User: An exposed surface of leucine, methionine and alanine side chains, mixed with charged and polar groups, poses a chemical problem: a partner has to cover the greasy parts without stranding the polar ones. This site belongs to a Fischerella response regulator receiver sensor signal transduction histidine kinase, possibly just one domain of it.

The target sequence is: MSQESVSATKGNILIVDDQLDNLRVLSTILMDEGYQVCKALNGQMGLIACQTLAPDLILLDINMPDINGYEVCQRLKANWQTCSIPIIFLSVLDDVSDKVKGIKMDGADYITKPFQLEEVVVRVQNQYK

The starting minibinder, 93 residues long, is: SSSYKKEEIEMFQDFMAQVIAQIIREAEDEGMSEEETEEEADSIEEEWDELIEEAKQADPEEIEEMLEEAESSDNYDNTLIAYFIEFLKYMAQ

Folding the sequences together gives this model.
């Protein structure tokens, strides 16, 4: 692969969500915008991928059956190798006020489900500015 | 005989490809020749393609056996093996 390293991606994003439809929608949006995407189907796979690939940004579902997103976030923040990686939570709209109170103490951001293309693009772009 | 969990397998293959690309980049930064790194990448990909194909053909009991062997492996510290273990757990459900 010659010249492959000069092919510009806007960044490397990890998406962690146990629902394939969510992974498919988000990856399509972000790849169309020029990002490289890695997908993880549960919290533990997400933790391994973060430490191995060191993504620039993590989109992290909250309600996962193995490790919920808040605990994944706390483990990443407690690990010096991953603690600086910004995290955007994926949350349902109806719980925004309660989750905002909990998340704002850590300075996190989030994207609401169902996903709107414009919200996804803008929130992600803001992390690279 | 159709590919059960095809999309999940493709996601695992994409992860493996990204990890292999990182291994190659690190090897080149350390001074390995392009030929040596390509040969190593091909070897790693072939080995993991064989393991993935075995998992695709395995019934649930065979998946459990693969999981037990992978978890007892001396290579358990390898990142690829750790991720493969999580993939096998997903497939066993």
């Amino acid at each position: 692969m010659s010249q492959e390293s000069v092919s510009a991606t806007k960044g490397n994003i990890l998406i962690v969500d146990d629902q394939l439809d969510n992974l498919r929608v988000l990856s399509t949006i972000l790849m169309d915008e020029g990002y490289q995407v890695c997908k993880a189907l549960n919290g533990q796979m997400g933790l391994i991928a973060c430490q191995t690939l060191a993504p620039d940004l993590i989109l992290l579902d909250i309600n996962m059956p193995d490790i919920n997103g808040y605990e994944v976030c706390q483990r990443l923040k407690a690990n010096w190798q991953t603690c600086s990686i910004p995290i955007i939570f994926l949350s349902v709209l109806d719980d925004v006020s309660d989750k905002v109170k909990g998340i704002k103490m850590d300075g996190a951001d989030y994207i609401t489900k169902p996903f709107q293309l414009e919200e996804v693009v803008v929130r992600v772009q803001n992390q690279y500015k | 005989s159709s590919s059960y969990k095809k999309e999940e397998i493709e996601m695992f293959q994409d992860f493996m490809a990204q990890v292999i690309a990182q291994i190659i980049r690190e090897a080149e930064d350390e001074g390995m020749s392009e030929e040596e790194t390509e040969e190593e990448a091909d070897s790693i990909e072939e080995e993991w393609d064989e393991l993935i194909e075995e998992a695709k053909q395995a019934d649930p009991e065979e998946i459990e056996e693969m999981l037990e062997e992978a978890e007892s492996s001396d290579n358990y510290d390898n990142t690829l093996i750790a991720y493969f273990i999580e993939f096998l757990k997903y497939m066993a459900q």

How do they meet?

Expert: All structures and binding effects here, however plausible, are predictions and not measurements. The binder's helix 1 runs from target Leu20 and Arg24, past the strand carrying Val37 and Lys39, to Ala49, Thr52 and Leu53. Its helix 4 rests against target Leu41, Gln44, Met45, Ile48 and Thr52. Each round changes the reference, the best binder so far, which is initially the starting design.

User: What does Glu7→Asp + Tyr90→Arg do?

Expert: Predicted binding is reduced. The shorter Asp7 keeps the salt bridge to target Arg24 and the contact with Leu20. Arg90 still meets target Leu41 and adds a hydrogen bond to the Asp18 backbone. Binder Glu8 loses target Leu20, but the contacts do not clearly explain the decline.

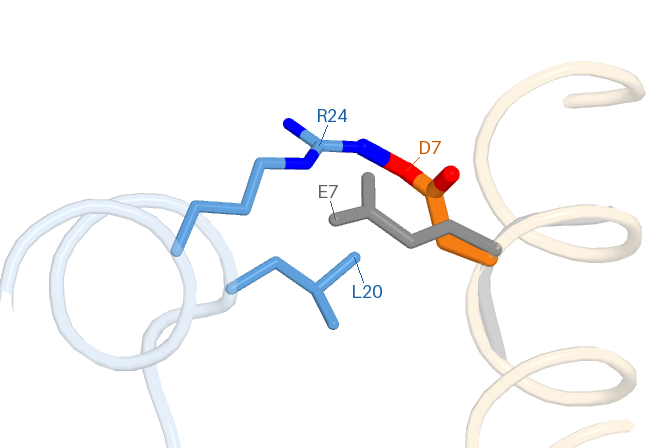
Glu7→Asp beside target Leu20 and Arg24, with the old side chain gray, the new one orange and target residues blue. Throughout, dashed lines are the polar contacts of just the one model drawn; a bond that most other predictions lack is treated as absent in the text.

User: And Thr79→Tyr + Ala82→Val + Tyr83→Phe + Phe87→Met?

Expert: This scores far below the reference, with no reliable placement on the target. Binder Thr79 originally meets target Thr52, and Tyr83 covers Met45 and Ile48, while positions 82 and 87 only graze the surface. Larger side chains at 79 and 82 might crowd helix 4, but no change is isolated.

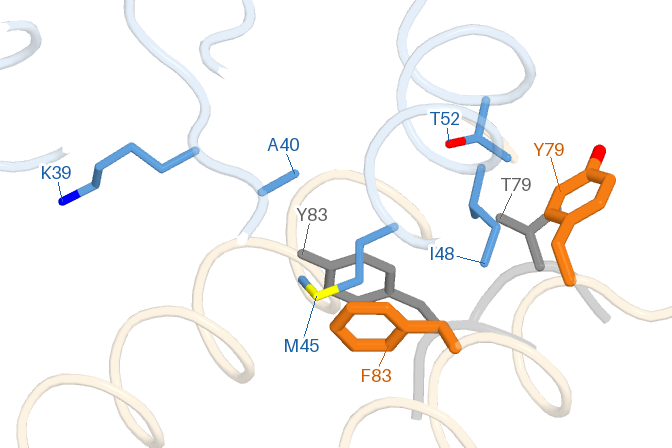
Tyr83→Phe and Thr79→Tyr near target Met45, Ile48 and Thr52.

User: What about Glu7→Trp + Phe15→Tyr + Tyr83→Phe + Glu86→Ile?

Expert: The modelled interface deteriorates sharply, leaving the binder's position uncertain. Tryptophan cannot reproduce Glu7's salt bridge to target Arg24, which is one possible cause. The other changes affect residues lying against target Ala49, Leu53, Met45, Ile48 and Gln44, so the blame cannot be assigned.

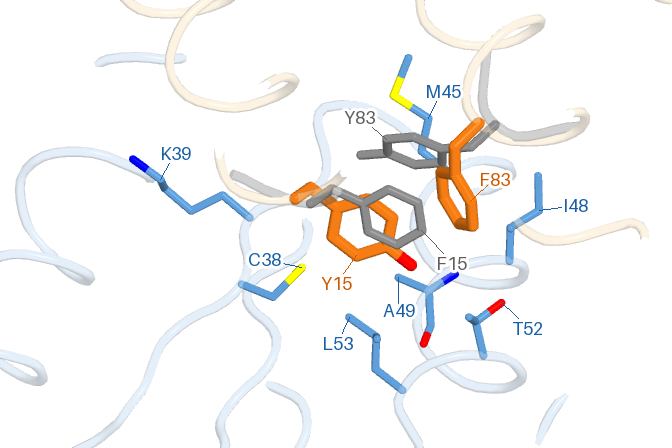
Phe15→Tyr and Tyr83→Phe, laid onto the earlier pose, near target Met45, Ile48, Ala49 and Leu53.

User: How does Glu7→Tyr + Gln18→Tyr + Tyr83→Val + Glu86→Leu fare?

Expert: It is far inferior by the score, and no trustworthy complex emerges. The changes remove both the charge facing target Arg24 and the Gln18 amide that hydrogen-bonds to the target's Val37 backbone. Added hydrophobic surface may be a poor substitute for such directed interactions.

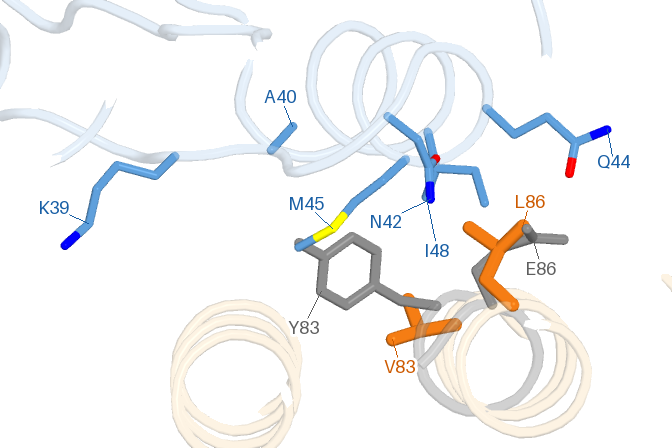
Glu86→Leu and Tyr83→Val near target Gln44, Met45 and Ile48.

User: What happens with Glu8→Gln + Gln18→Val?

Expert: A large loss of affinity is expected, and the binding geometry is unresolved. Glu8 lies against target Leu20 and Leu41, and glutamine preserves its shape. Valine seems the likelier problem, since its side chain cannot hydrogen-bond to target Val37 and is less suited to a helix.

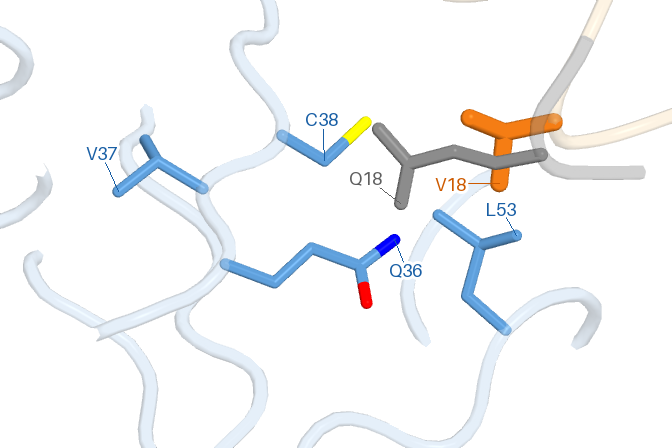
Gln18→Val beside target Gln36, Val37, Cys38 and Leu53.

User: And Glu7→Gln + Glu38→Ile?

Expert: Predicted binding is greatly reduced, with no dependable docking. Gln7 keeps glutamate's size without its charge, which suggests that pairing with target Arg24 matters. However, binder position 38, in helix 2, has no steady target contact and could act through the fold.

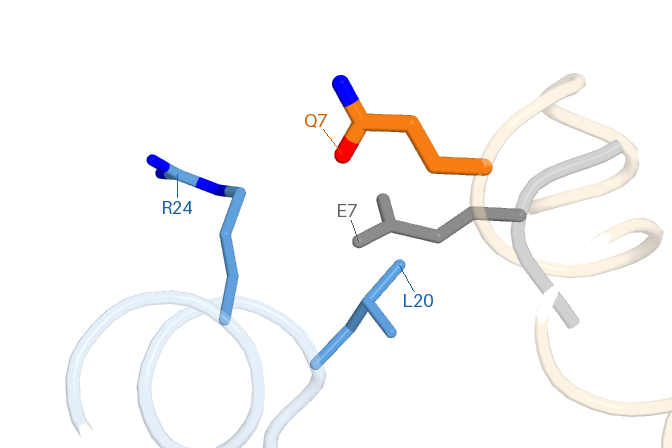
Glu7→Gln beside target Leu20 and Arg24.

User: What comes of Gln22→Asn + Glu86→Met?

Expert: The variant scores well below the reference and cannot be placed with confidence. Gln22 only brushes target Thr52, whereas Glu86 lies against Gln44 and Met45. Methionine may suit that partly polar spot poorly, or asparagine may weaken helix 1.

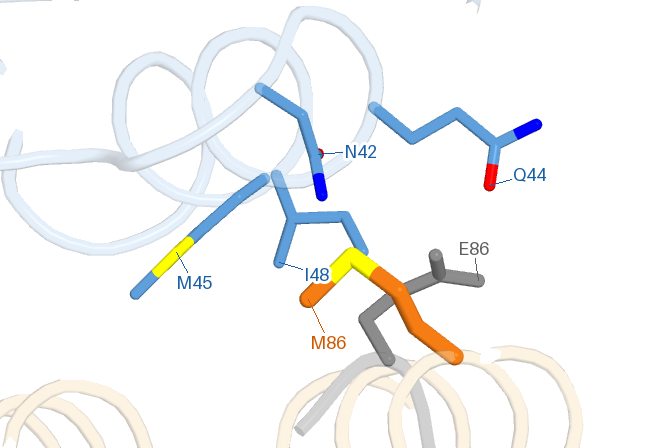
Glu86→Met near target Asn42, Gln44 and Met45.

User: How about Gln18→Ile + Gln22→Ala + Tyr83→Asn + Glu86→Gln?

Expert: The modelled interface deteriorates badly, and no convincing arrangement remains. Isoleucine cannot make Gln18's hydrogen bond to target Val37, and Asn83 offers less hydrophobic surface to Met45 and Ile48. Either could contribute, as could the other changes.

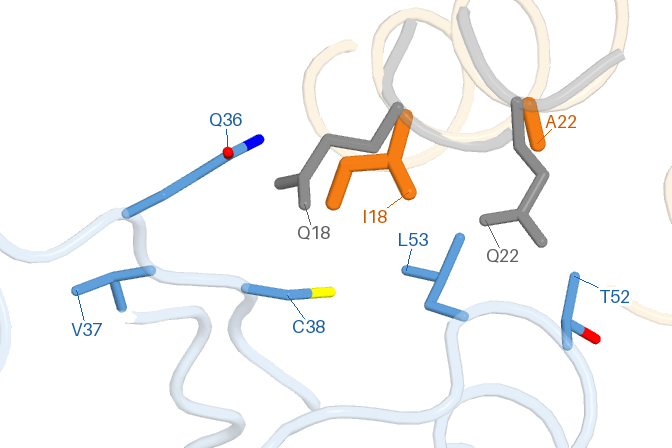
Gln18→Ile and Gln22→Ala, laid onto the earlier pose, near target Val37, Thr52 and Leu53.

User: What does Phe15→Tyr + Asp42→Leu give?

Expert: Predicted binding is improved, and this becomes the reference. Tyr15 keeps the ring contacts with target Ala49 and Leu53 and adds a hydrogen bond to Thr52. Binder Gln18 gains contact with target Gln36 and Cys38, and Gln22 bonds to the Thr52 backbone, though Glu86 leaves Met45.

Binder position 42 makes no steady contact either way, so the new hydroxyl is the more natural explanation, although it is not isolated. The same tyrosine appears in the third round's poor variant, showing how companions can mask a change.

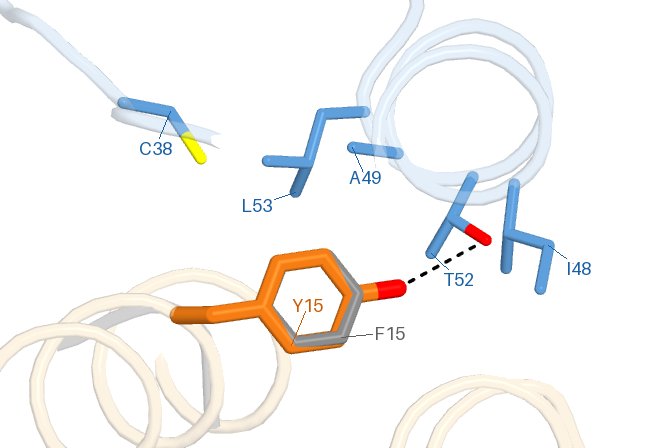
Phe15→Tyr beside target Ala49, Thr52 and Leu53.

User: And Glu8→Tyr + Ala82→Arg?

Expert: The pair is expected to enhance affinity, and both changes are carried forward. Tyr8 meets target Leu20 and Leu41 as glutamate does, but a ring probably covers leucines better. Arg82 settles against target Ile48, which alanine hardly reaches.

Binder Tyr4 gains target Leu20, Tyr83 gains Ala49, and Glu86 hydrogen-bonds to Asn42. Meanwhile, binder Met11 leaves target Leu20, and Gln18 loses Cys38 and a hydrogen bond to Gln36.

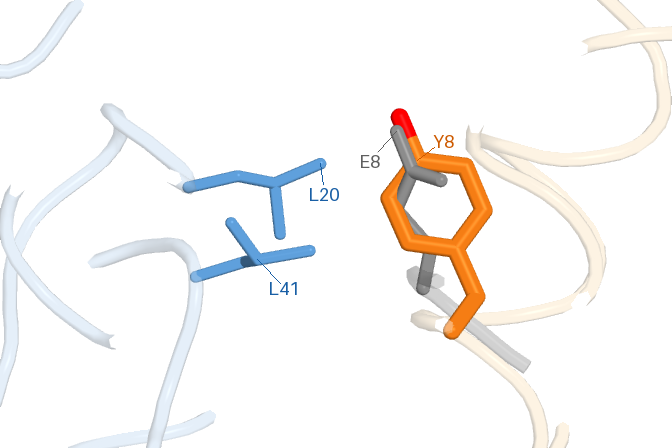
Glu8→Tyr beside target Leu20 and Leu41.

User: What about Tyr8→Ile + Asp14→Gln + Ala17→Lys + Gln22→Trp?

Expert: It is much inferior by the score. Ile8 retains target Leu41 but loses Leu20, and Trp22 only skims Thr52, giving up the backbone hydrogen bond. Gln14 gains a bond to the target's Val37 backbone, while Lys17 finds no steady partner. Contacts with target Gln36, Ala49 and Met45 also drop away elsewhere, so the losses probably add up.

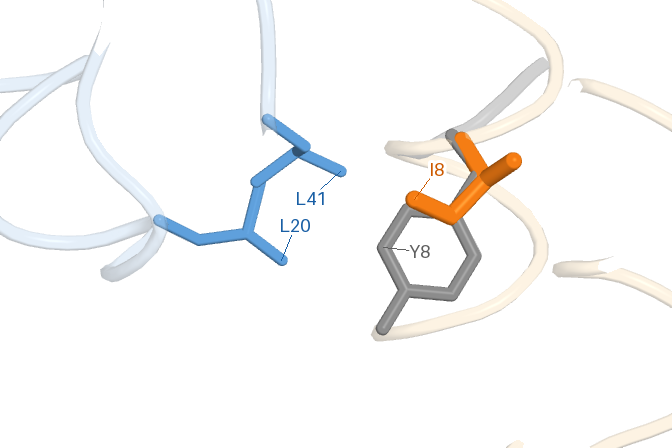
Tyr8→Ile beside target Leu20 and Leu41.

User: How does Gln22→Ala + Leu42→Glu + Asn78→Pro + Tyr83→Ala do?

Expert: It scores above the reference and replaces it. Ala83 gives up tyrosine's hydrogen bond to the target's Lys39 backbone and its cover of Met45 and Ala49, and now only grazes Ile48. Ala22 trades its bond to target Thr52 for contact with Leu53. Binder positions 42 and 78 have no steady contacts.

The pose shifts: binder Met11 reaches target Arg24, Phe12 reaches Met45, and Tyr15 reaches Cys38, with its hydrogen bond now to the Met45 backbone. Tyr15 and Gln18 leave target Leu53, and Gln18 also leaves Gln36. Smaller side chains may let helix 1 seat better, though no single change earns the credit.

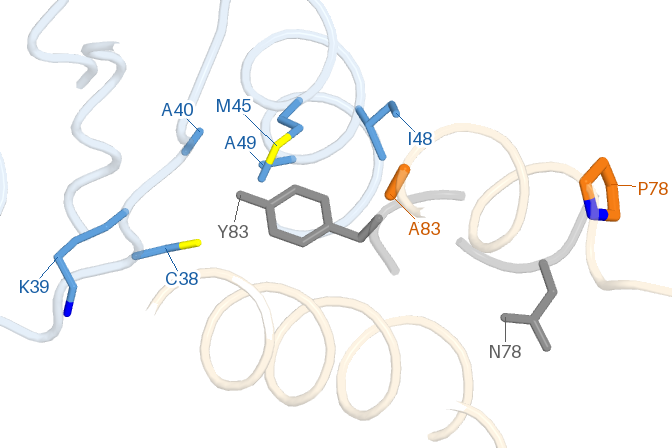
Tyr83→Ala and Asn78→Pro, with target Lys39, Met45, Ile48 and Ala49.

User: What follows from Tyr4→Asn + Asp14→His + Tyr15→Phe + Ala22→Val?

Expert: Predicted binding is sharply reduced. His14 loses aspartate's salt bridge to target Lys39. Phe15 cannot bond to the target's Met45 backbone, and exchanges Cys38 and Ala40 for Ile48. Val22 moves from target Leu53 to Thr52, Asn4 keeps Leu20, and Met11 leaves Arg24. The lost polar links are plausible causes.

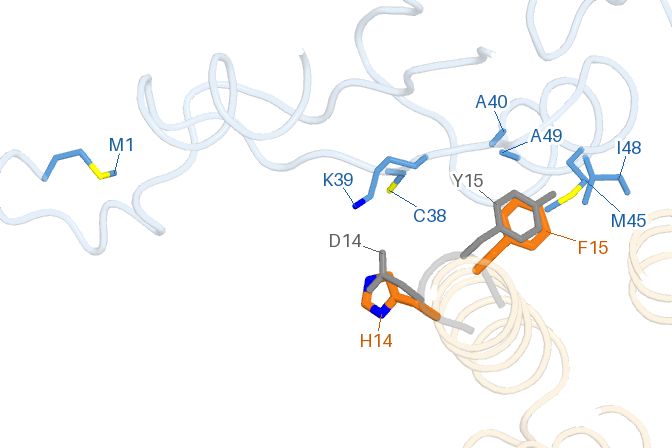
Tyr15→Phe and Asp14→His near target Cys38, Lys39, Ala40 and Met45.

User: And Tyr8→Phe + Ala22→Leu?

Expert: The modelled interface deteriorates greatly, and the binder adopts a different pose. Phe8 lands on target Thr52 instead of Leu20 and Leu41, while Leu22 leaves Leu53 for Leu23, Lys39 and Leu41. The two positions roughly swap ends of the site, perhaps because greasier side chains specify orientation poorly.

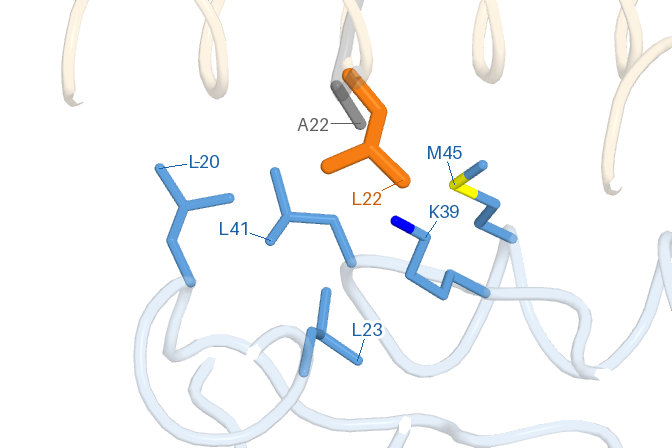
Ala22→Leu, with the old binder laid onto the new pose, near target Leu23, Lys39 and Leu41.

User: What does Glu7→Leu + Phe12→Thr do?

Expert: It is expected to reduce affinity substantially, and the binder's location becomes unreliable. Leucine cannot form the salt bridge with target Arg24, and threonine removes the ring lying on Met45. Both losses could matter.

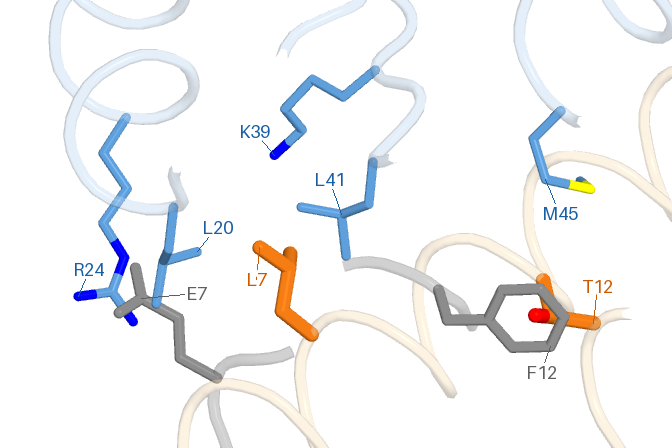
Glu7→Leu and Phe12→Thr near target Leu20, Arg24 and Met45.

User: How about Gln18→Trp + Glu86→His?

Expert: This scores far below the reference, without a credible bound structure. Gln18 bonds to target Val37 and touches Cys38, where tryptophan may be too bulky. His86 removes a negative charge near target Asp66, but also replaces the carboxylate bonded to Asn42. Any relief of repulsion appears insufficient.

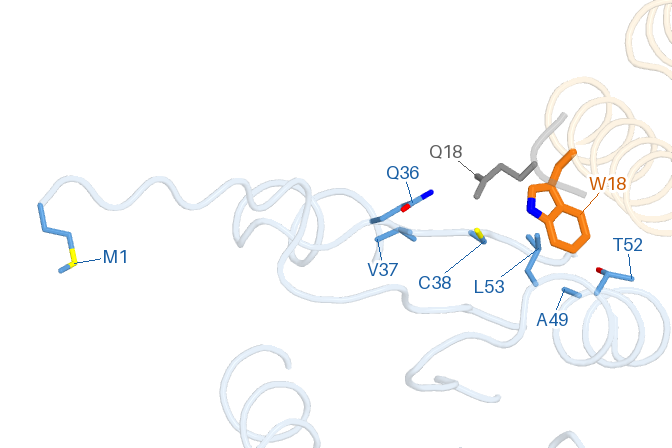
Gln18→Trp beside target Gln36, Val37 and Cys38.

User: And Phe12→Tyr + Asp14→Glu?

Expert: Predicted binding is essentially unchanged, so the reference stays. Tyr12 keeps target Met45 and adds Leu41, and Glu14 preserves the Lys39 salt bridge. Binder Ala22 gains target Thr52, but Met11 loses Lys39 and Tyr15 loses Cys38 and Ala49. Gains and losses seem to cancel.

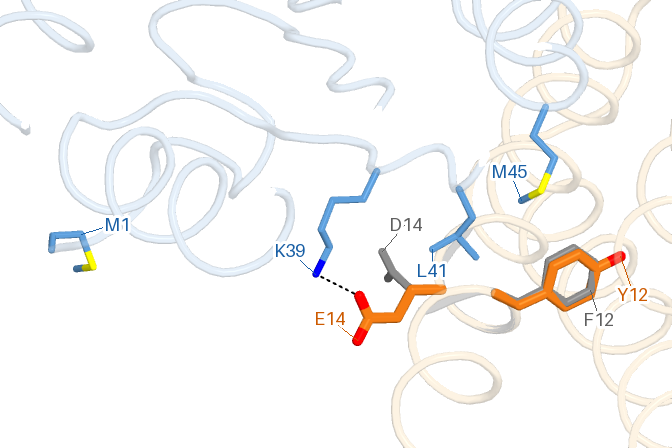
Phe12→Tyr and Asp14→Glu near target Lys39, Leu41 and Met45.

User: What about Tyr4→Trp + Tyr8→Asn + Met11→Leu + Tyr15→Met?

Expert: The variant is markedly inferior by the score. Trp4 and Asn8 both lose target Leu20, and Leu11 loses Leu23 and Arg24. Met15 gives up target Cys38, Ala40 and the Met45 backbone bond. Binder Glu86 moves away from target Asp66 but loses its bond to Asn42. Some new contacts with target Thr52 and Leu53 apparently fail to compensate.

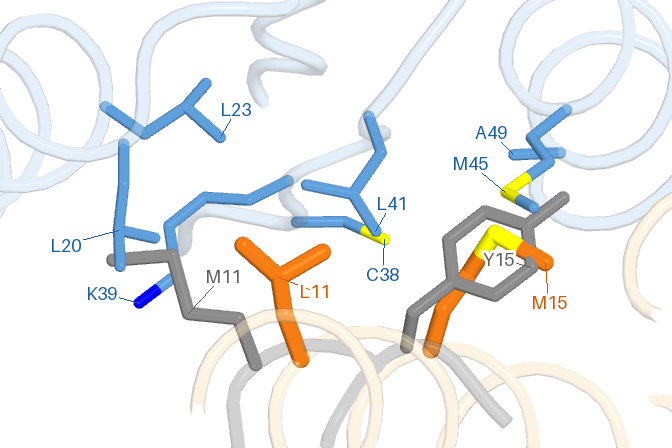
Met11→Leu and Tyr15→Met near target Leu23, Cys38, Leu41 and Met45.

User: Which design is best overall, and what does this target want?

Expert: The twelfth round's design scores far above the start and has a confidently modelled interface. It carries Glu8→Tyr + Phe15→Tyr + Gln22→Ala + Asp42→Glu + Asn78→Pro + Ala82→Arg + Tyr83→Ala.

Its sequence is: SSSYKKEYIEMFQDYMAQVIAAIIREAEDEGMSEEETEEEAESIEEEWDELIEEAKQADPEEIEEMLEEAESSDNYDPTLIRAFIEFLKYMAQ

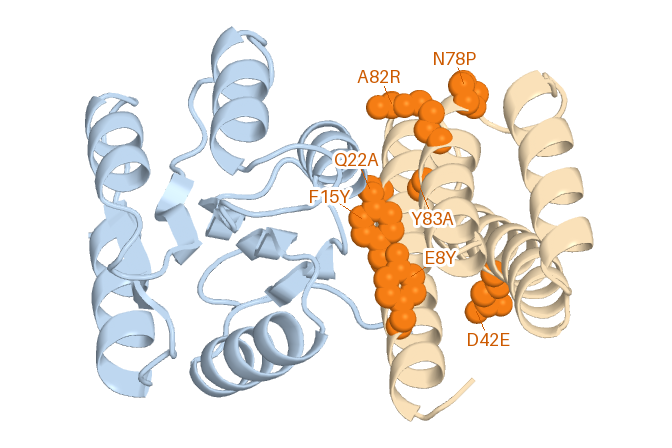
The final complex, with the target pale blue, the binder pale orange and side chains that differ from the start as orange spheres.

The predictions favor an interface carried mainly by helix 1. Binder Tyr4 and Tyr8 cover target Leu20, with Tyr8 also on Leu41, and flexible Met11 spans Leu23, Arg24, Lys39 and Leu41. An aromatic ring at binder position 12 covers target Met45, while Tyr15 combines hydrophobic contact with a bond to that residue's backbone. Binder Val19 and a small Ala22 meet target Thr52 and Leu53.

They also favor matched polar partners: binder Glu7 for target Arg24, either acid at 14 for Lys39, Gln18 for the Val37 backbone, and Glu86 for Asn42. On helix 4, long Arg82 reaches target Ile48, and position 83 can be small.

Variants that neutralize position 7, replace Gln18 or Glu86, remove the tyrosine at 8 or 15, or enlarge Ala22 all score poorly. Because changes always come in groups, these cautions are inferences, but the predictions consistently argue against trading a paired polar group for hydrophobic bulk.